# Fitting an antibody to the helices of exodeoxyribonuclease 7 small subunit

A helical surface that mixes leucines, valines and tyrosines with glutamates and arginine poses a chemical problem: a binder must cover the nonpolar groups without stranding the charged ones away from water or a partner. The target here, the bacterial exodeoxyribonuclease 7 small subunit, has such a surface, and the binder is an antibody Fv. All structures and binding effects described here are computed, not measured.

Target sequence: MAESDANADIASMSFEQALQELEKIVESLEQGNVELEKSIGYYERGEKLRDHCQKLLGAAEAKVEKIRLNADGKPAGTEPLDPE

Starting design: VH: EVQLVESGGGLVQPGGSLRLSCAASGFNFSVSYMNWVRQAPGKGLEWVGEIEVPARGYTTHYAESVKGRFTISRDDSKNSLYLQMNSLKTEDTAVYYCARTPPKFFLLSPNNNYEDPWGQGTTVTVSS VL: DIVMTQTPLSLSVTPGQPASISCKSSQSLLYFFFINLLNWVLQKPGQSPQRLIYEASNRDSGVPDRFSGSGSGTDFTLKISRVEAEDVGVYYCMQTYSLLTFGQGTKLEIK

This is the structural model for those sequences.
Amino acid sequence: MAESDANADIASMSFEQALQELEKIVESLEQGNVELEKSIGYYERGEKLRDHCQKLLGAAEAKVEKIRLNADGKPAGTEPLDPE
Amino acid sequence: EVQLVESGGGLVQPGGSLRLSCAASGFNFSVSYMNWVRQAPGKGLEWVGEIEVPARGYTTHYAESVKGRFTISRDDSKNSLYLQMNSLKTEDTAVYYCARTPPKFFLLSPNNNYEDPWGQGTTVTVSS
Amino acid sequence: DIVMTQTPLSLSVTPGQPASISCKSSQSLLYFFFINLLNWVLQKPGQSPQRLIYEASNRDSGVPDRFSGSGSGTDFTLKISRVEAEDVGVYYCMQTYSLLTFGQGTKLEIK
């Protein structure tokens, strides 16, 4: 158990929440007034947010393939991450 | 406006050394990965090496043709990138450019706009 | 290393005619499902390279709309709908997916 508690919240984020958080991190880093130790944390968190977004998009891609298989039966509704 | 200005080129004998500089302005240098790219006379573009940001521990990567002879460094307080070239060979003769690349997660920010200009380059000639 | 292969290596075009340059990569340049990390760069005679297209299809500011990029994954194309005299130079595709690599260049001339 060596993971940082600061990033444990990422797993529960929606795709939109993760992108918004990633945008805030990028803006903070670009402004140039973030000290080195905090910047290290932002790079780690930014990478984890990217990974989370990629995981959510992968799951949405799988759901799109499932909907294509059910095309004759029509979808029941949109999935929480990637509505069609 | 993003600008990159290379300097320090010149004429040097084989086996000699030379130090190139790249002055950066118009962006936050400390969040950009920096690269050296060269172009031999009449030839195409060739990547030389990369240095990551301070938050990533200044990790460096080099093309096989220069590994062990060239050292990339940066001074973020001066917005400057450096290339120390040792044991120079005639095949190192080229115009040298610096170039920036963002950390990849920056590409996912919807409001992010990265300019990637090229500077004028600095000419290194390795000749007897 | 990602190998970038351009064709043709030389192109001679009558003014006003279209031109097309192909670039193929040894592996997919698709980042995050939809971002193709492929740039097109033009080096005019006696000048430094300048970026024309980023992420396969986005024109840089000030680049005329007669330039268009397309493709995804491993196959990319730069098209010039009507070649002008100012378009002469060497065109490079360049990947930013990993450590930078470049195509061999395509020299565009006016005949």

Numbering is sequential along each chain and follows no antibody scheme. Binder residues always carry VH or VL, and the others belong to the target. Each design is made from the running best, which at first is the starting design.

## The CDR-H3 loop and its neighbors

Design 1 puts leucine in place of VH Pro103, which rests against target Tyr43, and phenylalanine in place of VH Ser109, which touches Val26. Predicted effect: strongly unfavorable for binding. The model cannot place this variant reliably, so there are no new contacts to read. The larger side chains may crowd the interface, or losing proline may loosen the loop.

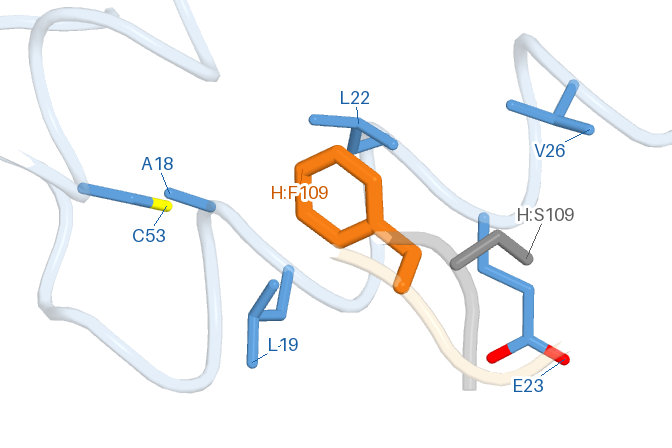
Phenylalanine in place of VH Ser109, overlaid on the earlier pose near target Leu22, Glu23 and Val26, with the old side chain gray, the new one orange and target residues blue. Throughout, dashed lines are the polar contacts of just the one model drawn; a bond that most other predictions lack is treated as absent in the text.

Design 2 has valine in place of VH Leu108, which lies against target Leu22 and Arg50. The computed effect on binding is sharply negative. No dependable pose emerges. Valine is also nonpolar, but it is shorter and branches closer to the backbone, so reach and shape probably matter here.

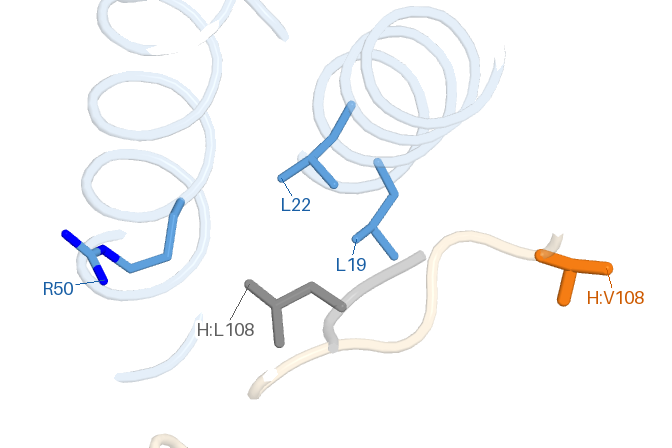
Valine in place of VH Leu108, overlaid on the earlier pose near target Leu19, Leu22 and Arg50.

Design 3 combines lysine in place of VH Phe106, which covers target Val26, Leu29 and Glu30, with tryptophan in place of VL Phe32, which covers Cys53, Gln54 and Leu57. In terms of predicted binding, this is a long step backward from the running best. Its placement is uncertain. A charge on a largely nonpolar patch could be responsible, as could an oversized ring.

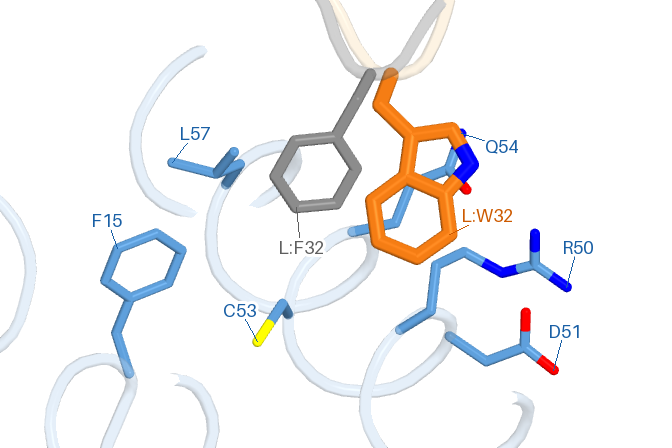
Tryptophan in place of VL Phe32, overlaid on the earlier pose near target Cys53, Gln54 and Leu57.

Design 4 puts methionine in place of VH Phe105 and arginine in place of VH Tyr114. The phenylalanine sits between helices, meeting target Leu22, Val26 and Leu29 on one and Tyr43, Gly46, Glu47 and Arg50 on the other, while the tyrosine hydrogen-bonds to Glu30. By prediction, the pair probably impairs binding. Without a trustworthy pose, contacts cannot explain the loss. The starting design remains the running best.

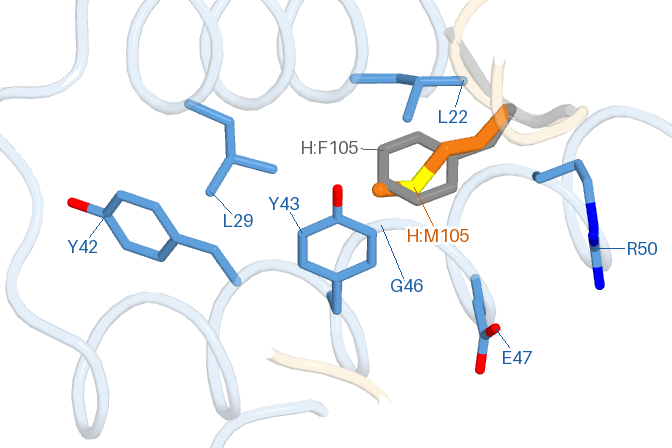
Methionine in place of VH Phe105, among target Leu22, Leu29, Tyr43 and Arg50.

## The glutamates and the CDR-L1 patch

Design 5 has tyrosine in place of VH Asn112, which has no lasting target contact, and glutamine in place of VL Phe33, which lies over Gln54, Leu57, Gly58 and Glu61. The short version of the prediction: likely better binding. The tyrosine now leans on Glu30, and the glutamine keeps touching Leu57 while hydrogen-bonding to Glu61. Elsewhere, VH Arg56 gains a salt bridge to Glu47. Either the added packing or the polar partner for a carboxylate could explain the gain, and both mutations carry forward.

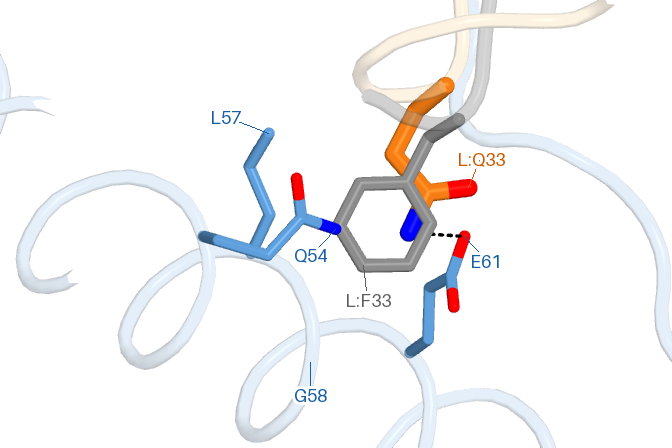
Glutamine in place of VL Phe33, beside target Gln54, Leu57, Gly58 and Glu61.

Design 6 puts isoleucine in place of VH Tyr112, next to target Glu30, and serine in place of VL Phe32, which now contacts Phe15, Arg50, Cys53, Gln54 and Leu57. Modelled effect: unfavorable for binding. The isoleucine meets Val26 instead, the serine only grazes Gln54 and Leu57, and the VH Arg56 salt bridge disappears. Uncovering the broad patch beneath the phenylalanine is a plausible cost.

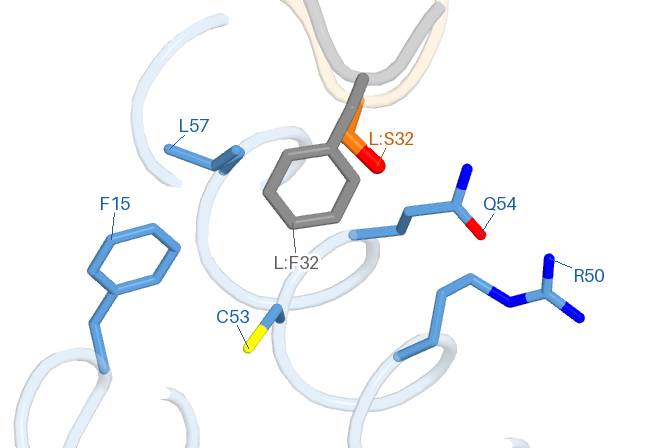
Serine in place of VL Phe32, near target Phe15, Arg50, Cys53, Gln54 and Leu57.

Design 7 has threonine in place of VH Arg56, which touches target Tyr43 and pairs with Glu47, and glycine in place of VH Ser109, beside Val26. The expected effect on binding is neutral, and neither mutation is kept. Threonine retains the Tyr43 contact without the salt bridge, and glycine just brushes Glu23 and Val26. VH Phe106 also reaches Tyr43, while VL Gln33 loses its packing against Glu61. The salt bridge may be worth little, as is common when water competes for both charges.

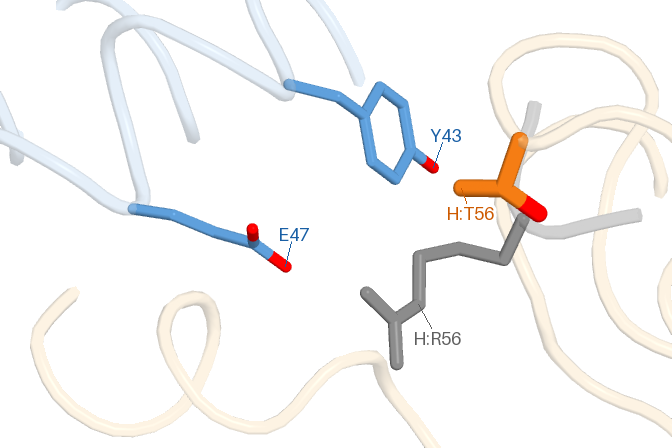
Threonine in place of VH Arg56, beside target Tyr43 and Glu47.

Design 8 puts serine in place of VH Pro110, which rests on target Glu23. In terms of computed binding, this is neither a gain nor a loss, so proline stays. Serine forms backbone and side-chain hydrogen bonds with Glu23. These may only repay the cost of displacing water and giving up proline's rigidity.

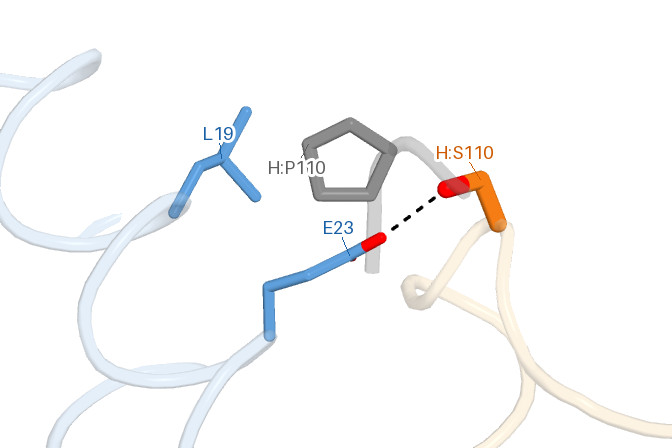
Serine in place of VH Pro110, near target Leu19 and Glu23.

## The groove between the helices and the CDR-H2 flank

Design 9 has tyrosine in place of VH Phe105, whose ring sits among target Leu22, Val26, Tyr43, Gly46, Glu47 and Arg50. This mutation is predicted to impair binding severely. The model finds no convincing arrangement for the complex. Since the only addition is a hydroxyl, the groove probably lacks room or a hydrogen-bond partner at the ring's tip.

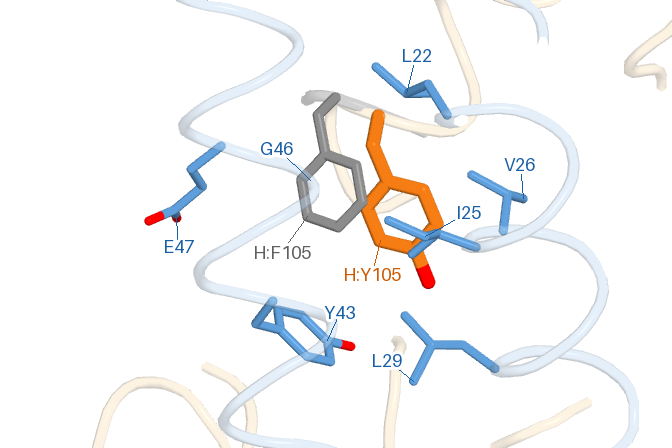
Tyrosine in place of VH Phe105, overlaid on the earlier pose among target Leu22, Ile25, Val26 and Tyr43.

Design 10 pairs methionine in place of VH Phe105, in that same groove, with tyrosine in place of VL Gln33, which touches target Leu57 and hydrogen-bonds to Glu61. In short, the model suggests worse binding. Methionine keeps Leu22, Tyr43 and Gly46 but misses Val26, Glu47 and Arg50. The tyrosine spreads over Gln54, Leu57, Gly58 and Glu61 without the hydrogen bond, though VH Asn28 gains one to the Glu30 backbone. An emptier groove and the lost polar pairing could both contribute.

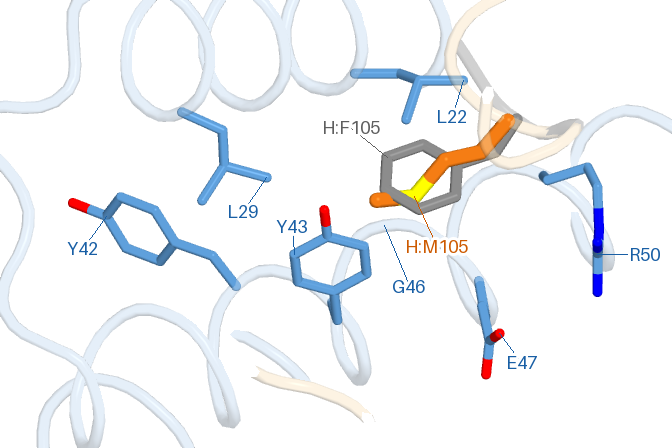
Methionine in place of VH Phe105, near target Leu22, Tyr43, Gly46 and Glu47.

Design 11 puts isoleucine in place of VH Pro54, which scarcely reaches target Leu36. Predicted effect: favorable for binding. Isoleucine settles against Leu36 and Ile40, and burying these nonpolar side chains is the likely benefit. The surroundings shift too: VH Tyr33 hydrogen-bonds to Tyr43 and VH Asn28 meets Gly32, while VH Ala55 leaves Ser39, the VH Arg56 salt bridge opens and VL Gln33 stops packing against Glu61. This becomes the running best.

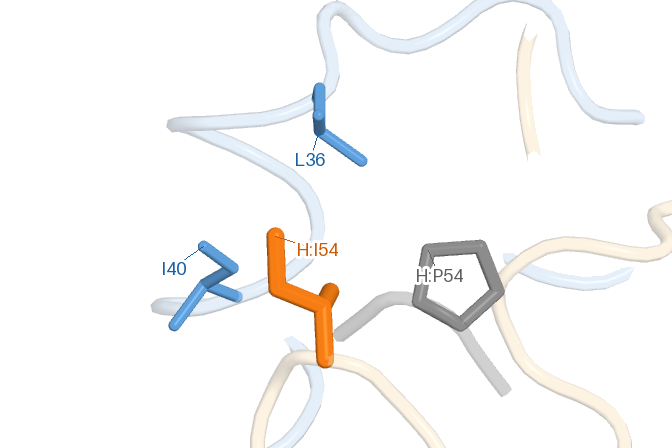
Isoleucine in place of VH Pro54, beside target Leu36 and Ile40.

Design 12 has threonine in place of VH Ala55, which touches target Ile40 and Tyr43, and lysine in place of VL Leu30, which makes no persistent contact. The modelled effect on binding is negative. Threonine keeps the same partners, and lysine finds none. VH Arg56 leaves Tyr43, and VH Asn28 trades Gly32 for a hydrogen bond to Ser39. These shifts do not clearly explain the result.

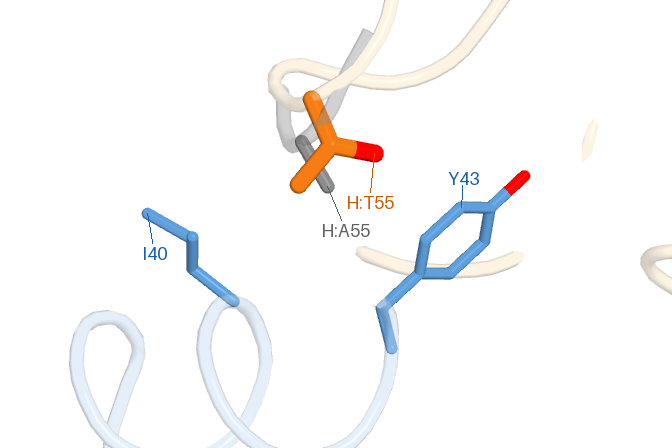
Threonine in place of VH Ala55, beside target Ile40 and Tyr43.

Design 13 puts valine in place of VH Tyr33, the hydrogen-bond partner of target Tyr43, and arginine in place of VH Phe105, which spans the groove from Leu22 to Arg50. For predicted binding, this is a major step back from the running best. No reliable structure results. Burying a charge among nonpolar residues is probably expensive, although the lost hydrogen bond may also count.

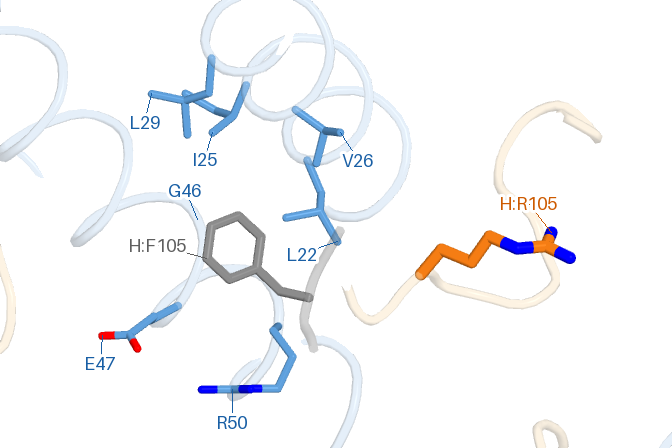
Arginine in place of VH Phe105, overlaid on the earlier pose among target Leu22, Val26, Glu47 and Arg50.

Design 14 combines proline in place of VH Val53, which touches target Tyr43, with tryptophan in place of VH Phe105, between the Val26 and Tyr43 walls of the groove. According to the model, the pair probably improves binding. Proline keeps the Tyr43 contact, and tryptophan retains most groove contacts while exchanging Leu29 for Ile25. The VH Arg56 salt bridge returns and VL Phe32 meets Arg50, whereas VH Asn28 leaves Gly32, VH Val31 leaves Leu29 and VL Tyr31 loses its hydrogen bond to Arg50. The broader ring may fill the groove without a protruding hydroxyl, but its contribution cannot be separated from proline's. Both mutations carry forward.

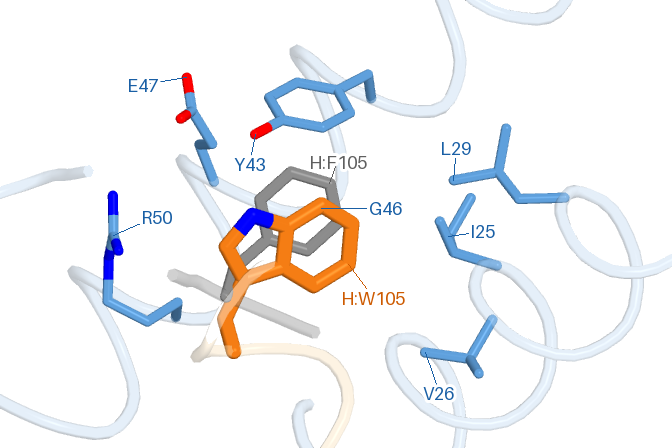
Tryptophan in place of VH Phe105, among target Ile25, Val26, Tyr43 and Arg50.

## Aromatic contacts across VH and VL

Design 15 has leucine in place of VH Trp105, which bridges both helices, and tyrosine in place of VL Gln33, which touches target Leu57. The prediction in brief: likely much worse binding. Leucine holds Tyr43, Gly46 and Glu47 but loses Leu22, Ile25, Val26 and Arg50, while tyrosine touches Leu57 and Glu61. VH Val31 regains Leu29, but VH Pro53 leaves Tyr43, VH Phe106 leaves Glu30 and VH Ser109 leaves Glu23. Leucine seems too small to span the groove.

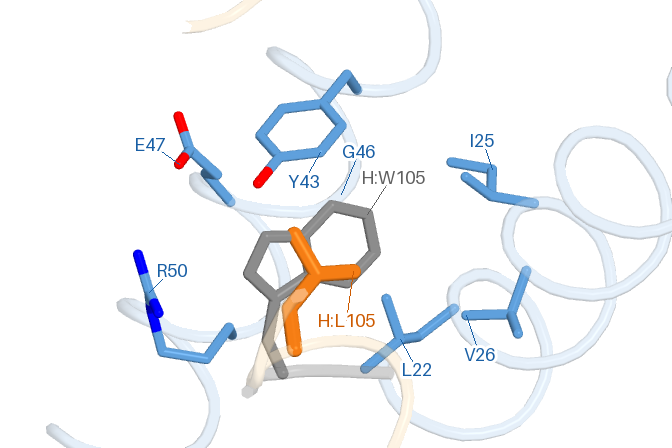
Leucine in place of VH Trp105, among target Leu22, Ile25, Val26 and Tyr43.

Design 16 puts valine in place of VH Tyr33, hydrogen-bonded to target Tyr43, and leucine in place of VL Tyr31, which only skims Arg50. Computed effect: highly unfavorable for binding. Neither replacement keeps steady contact, VL Phe32 slips off Cys53 and Leu57, and VH Ser109 leaves Glu23, although VH Asn28 bonds to Ser39. One or both tyrosines may help position the neighboring loops.

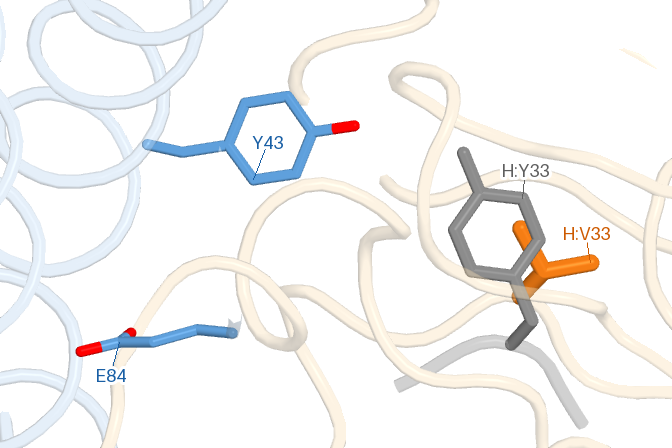
Valine in place of VH Tyr33, with target Tyr43 and Glu84.

Design 17 has arginine in place of VH Phe106, which covers target Val26, Leu29 and Glu30, and histidine in place of VL Tyr97, which has no stable contact. The predicted effect on binding is strongly negative. Arginine keeps Val26 and forms a salt bridge with Glu30, but gives up Leu29. Although VH Asn28 and VH Val31 gain contacts, VH Trp105 loses Val26, VH Pro110 loses Glu23 and VH Tyr112 loses Glu30. The new charge pair apparently cannot make up for the disturbed packing.

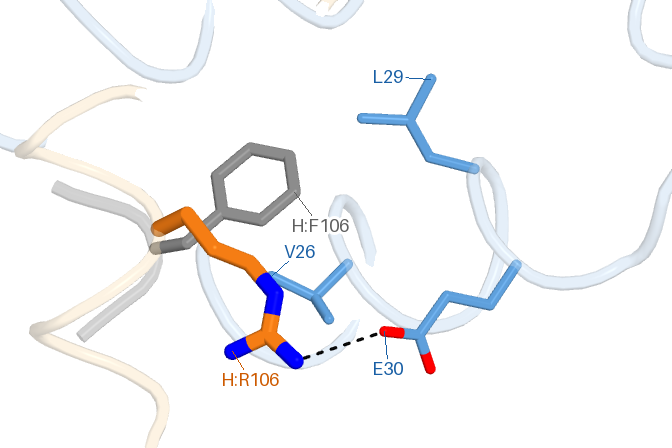
Arginine in place of VH Phe106, beside target Val26, Leu29 and Glu30.

## The whole interface

The best overall is design 14, which has a confidently modelled interface and is predicted to bind far better than the start. It carries the new residues VH Pro53, VH Ile54, VH Trp105, VH Tyr112 and VL Gln33.

Final design: VH: EVQLVESGGGLVQPGGSLRLSCAASGFNFSVSYMNWVRQAPGKGLEWVGEIEPIARGYTTHYAESVKGRFTISRDDSKNSLYLQMNSLKTEDTAVYYCARTPPKWFLLSPNYNYEDPWGQGTTVTVSS VL: DIVMTQTPLSLSVTPGQPASISCKSSQSLLYFQFINLLNWVLQKPGQSPQRLIYEASNRDSGVPDRFSGSGSGTDFTLKISRVEAEDVGVYYCMQTYSLLTFGQGTKLEIK

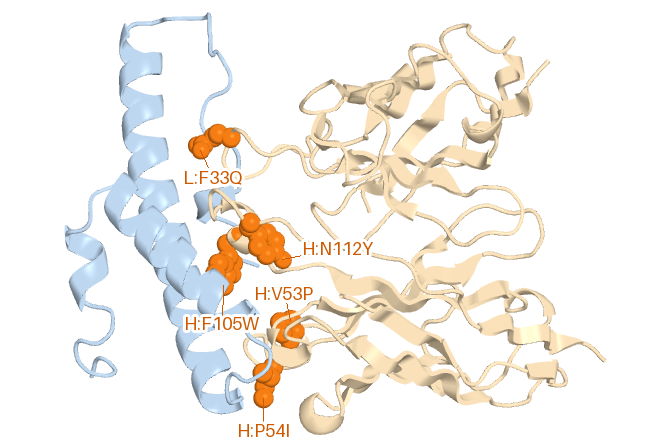
The final complex, with the target pale blue, the binder pale orange and the side chains that differ from the start as orange spheres.

The predictions favor a large, mostly nonpolar aromatic ring at VH 105, tryptophan or phenylalanine, spanning the groove between the target's helices. Around it they favor well-fitted hydrophobic side chains: VH Phe106 on Val26 and Leu29, VH Leu108 on Leu22, VH Ile54 on Leu36 and Ile40, and VL Phe32 on Cys53 and Leu57. Target Tyr43 is best served by compact neighbors and a hydrogen bond from VH Tyr33. Toward the acidic edges, VH Tyr112 and VL Gln33 are favored as a pair.

The clearest things to avoid, each shown by a single mutation, are a hydroxyl on the VH 105 ring and a shortening of VH 108 to valine. Paired mutations also argue, less directly, against charges at VH 105 or VH 106, aliphatic side chains in the groove, and added bulk at VH 103 or VH 109. Extra hydrogen bonds and salt bridges do not reliably raise predicted affinity, so the predictions favor preserving the nonpolar fit before adding polar contacts around it.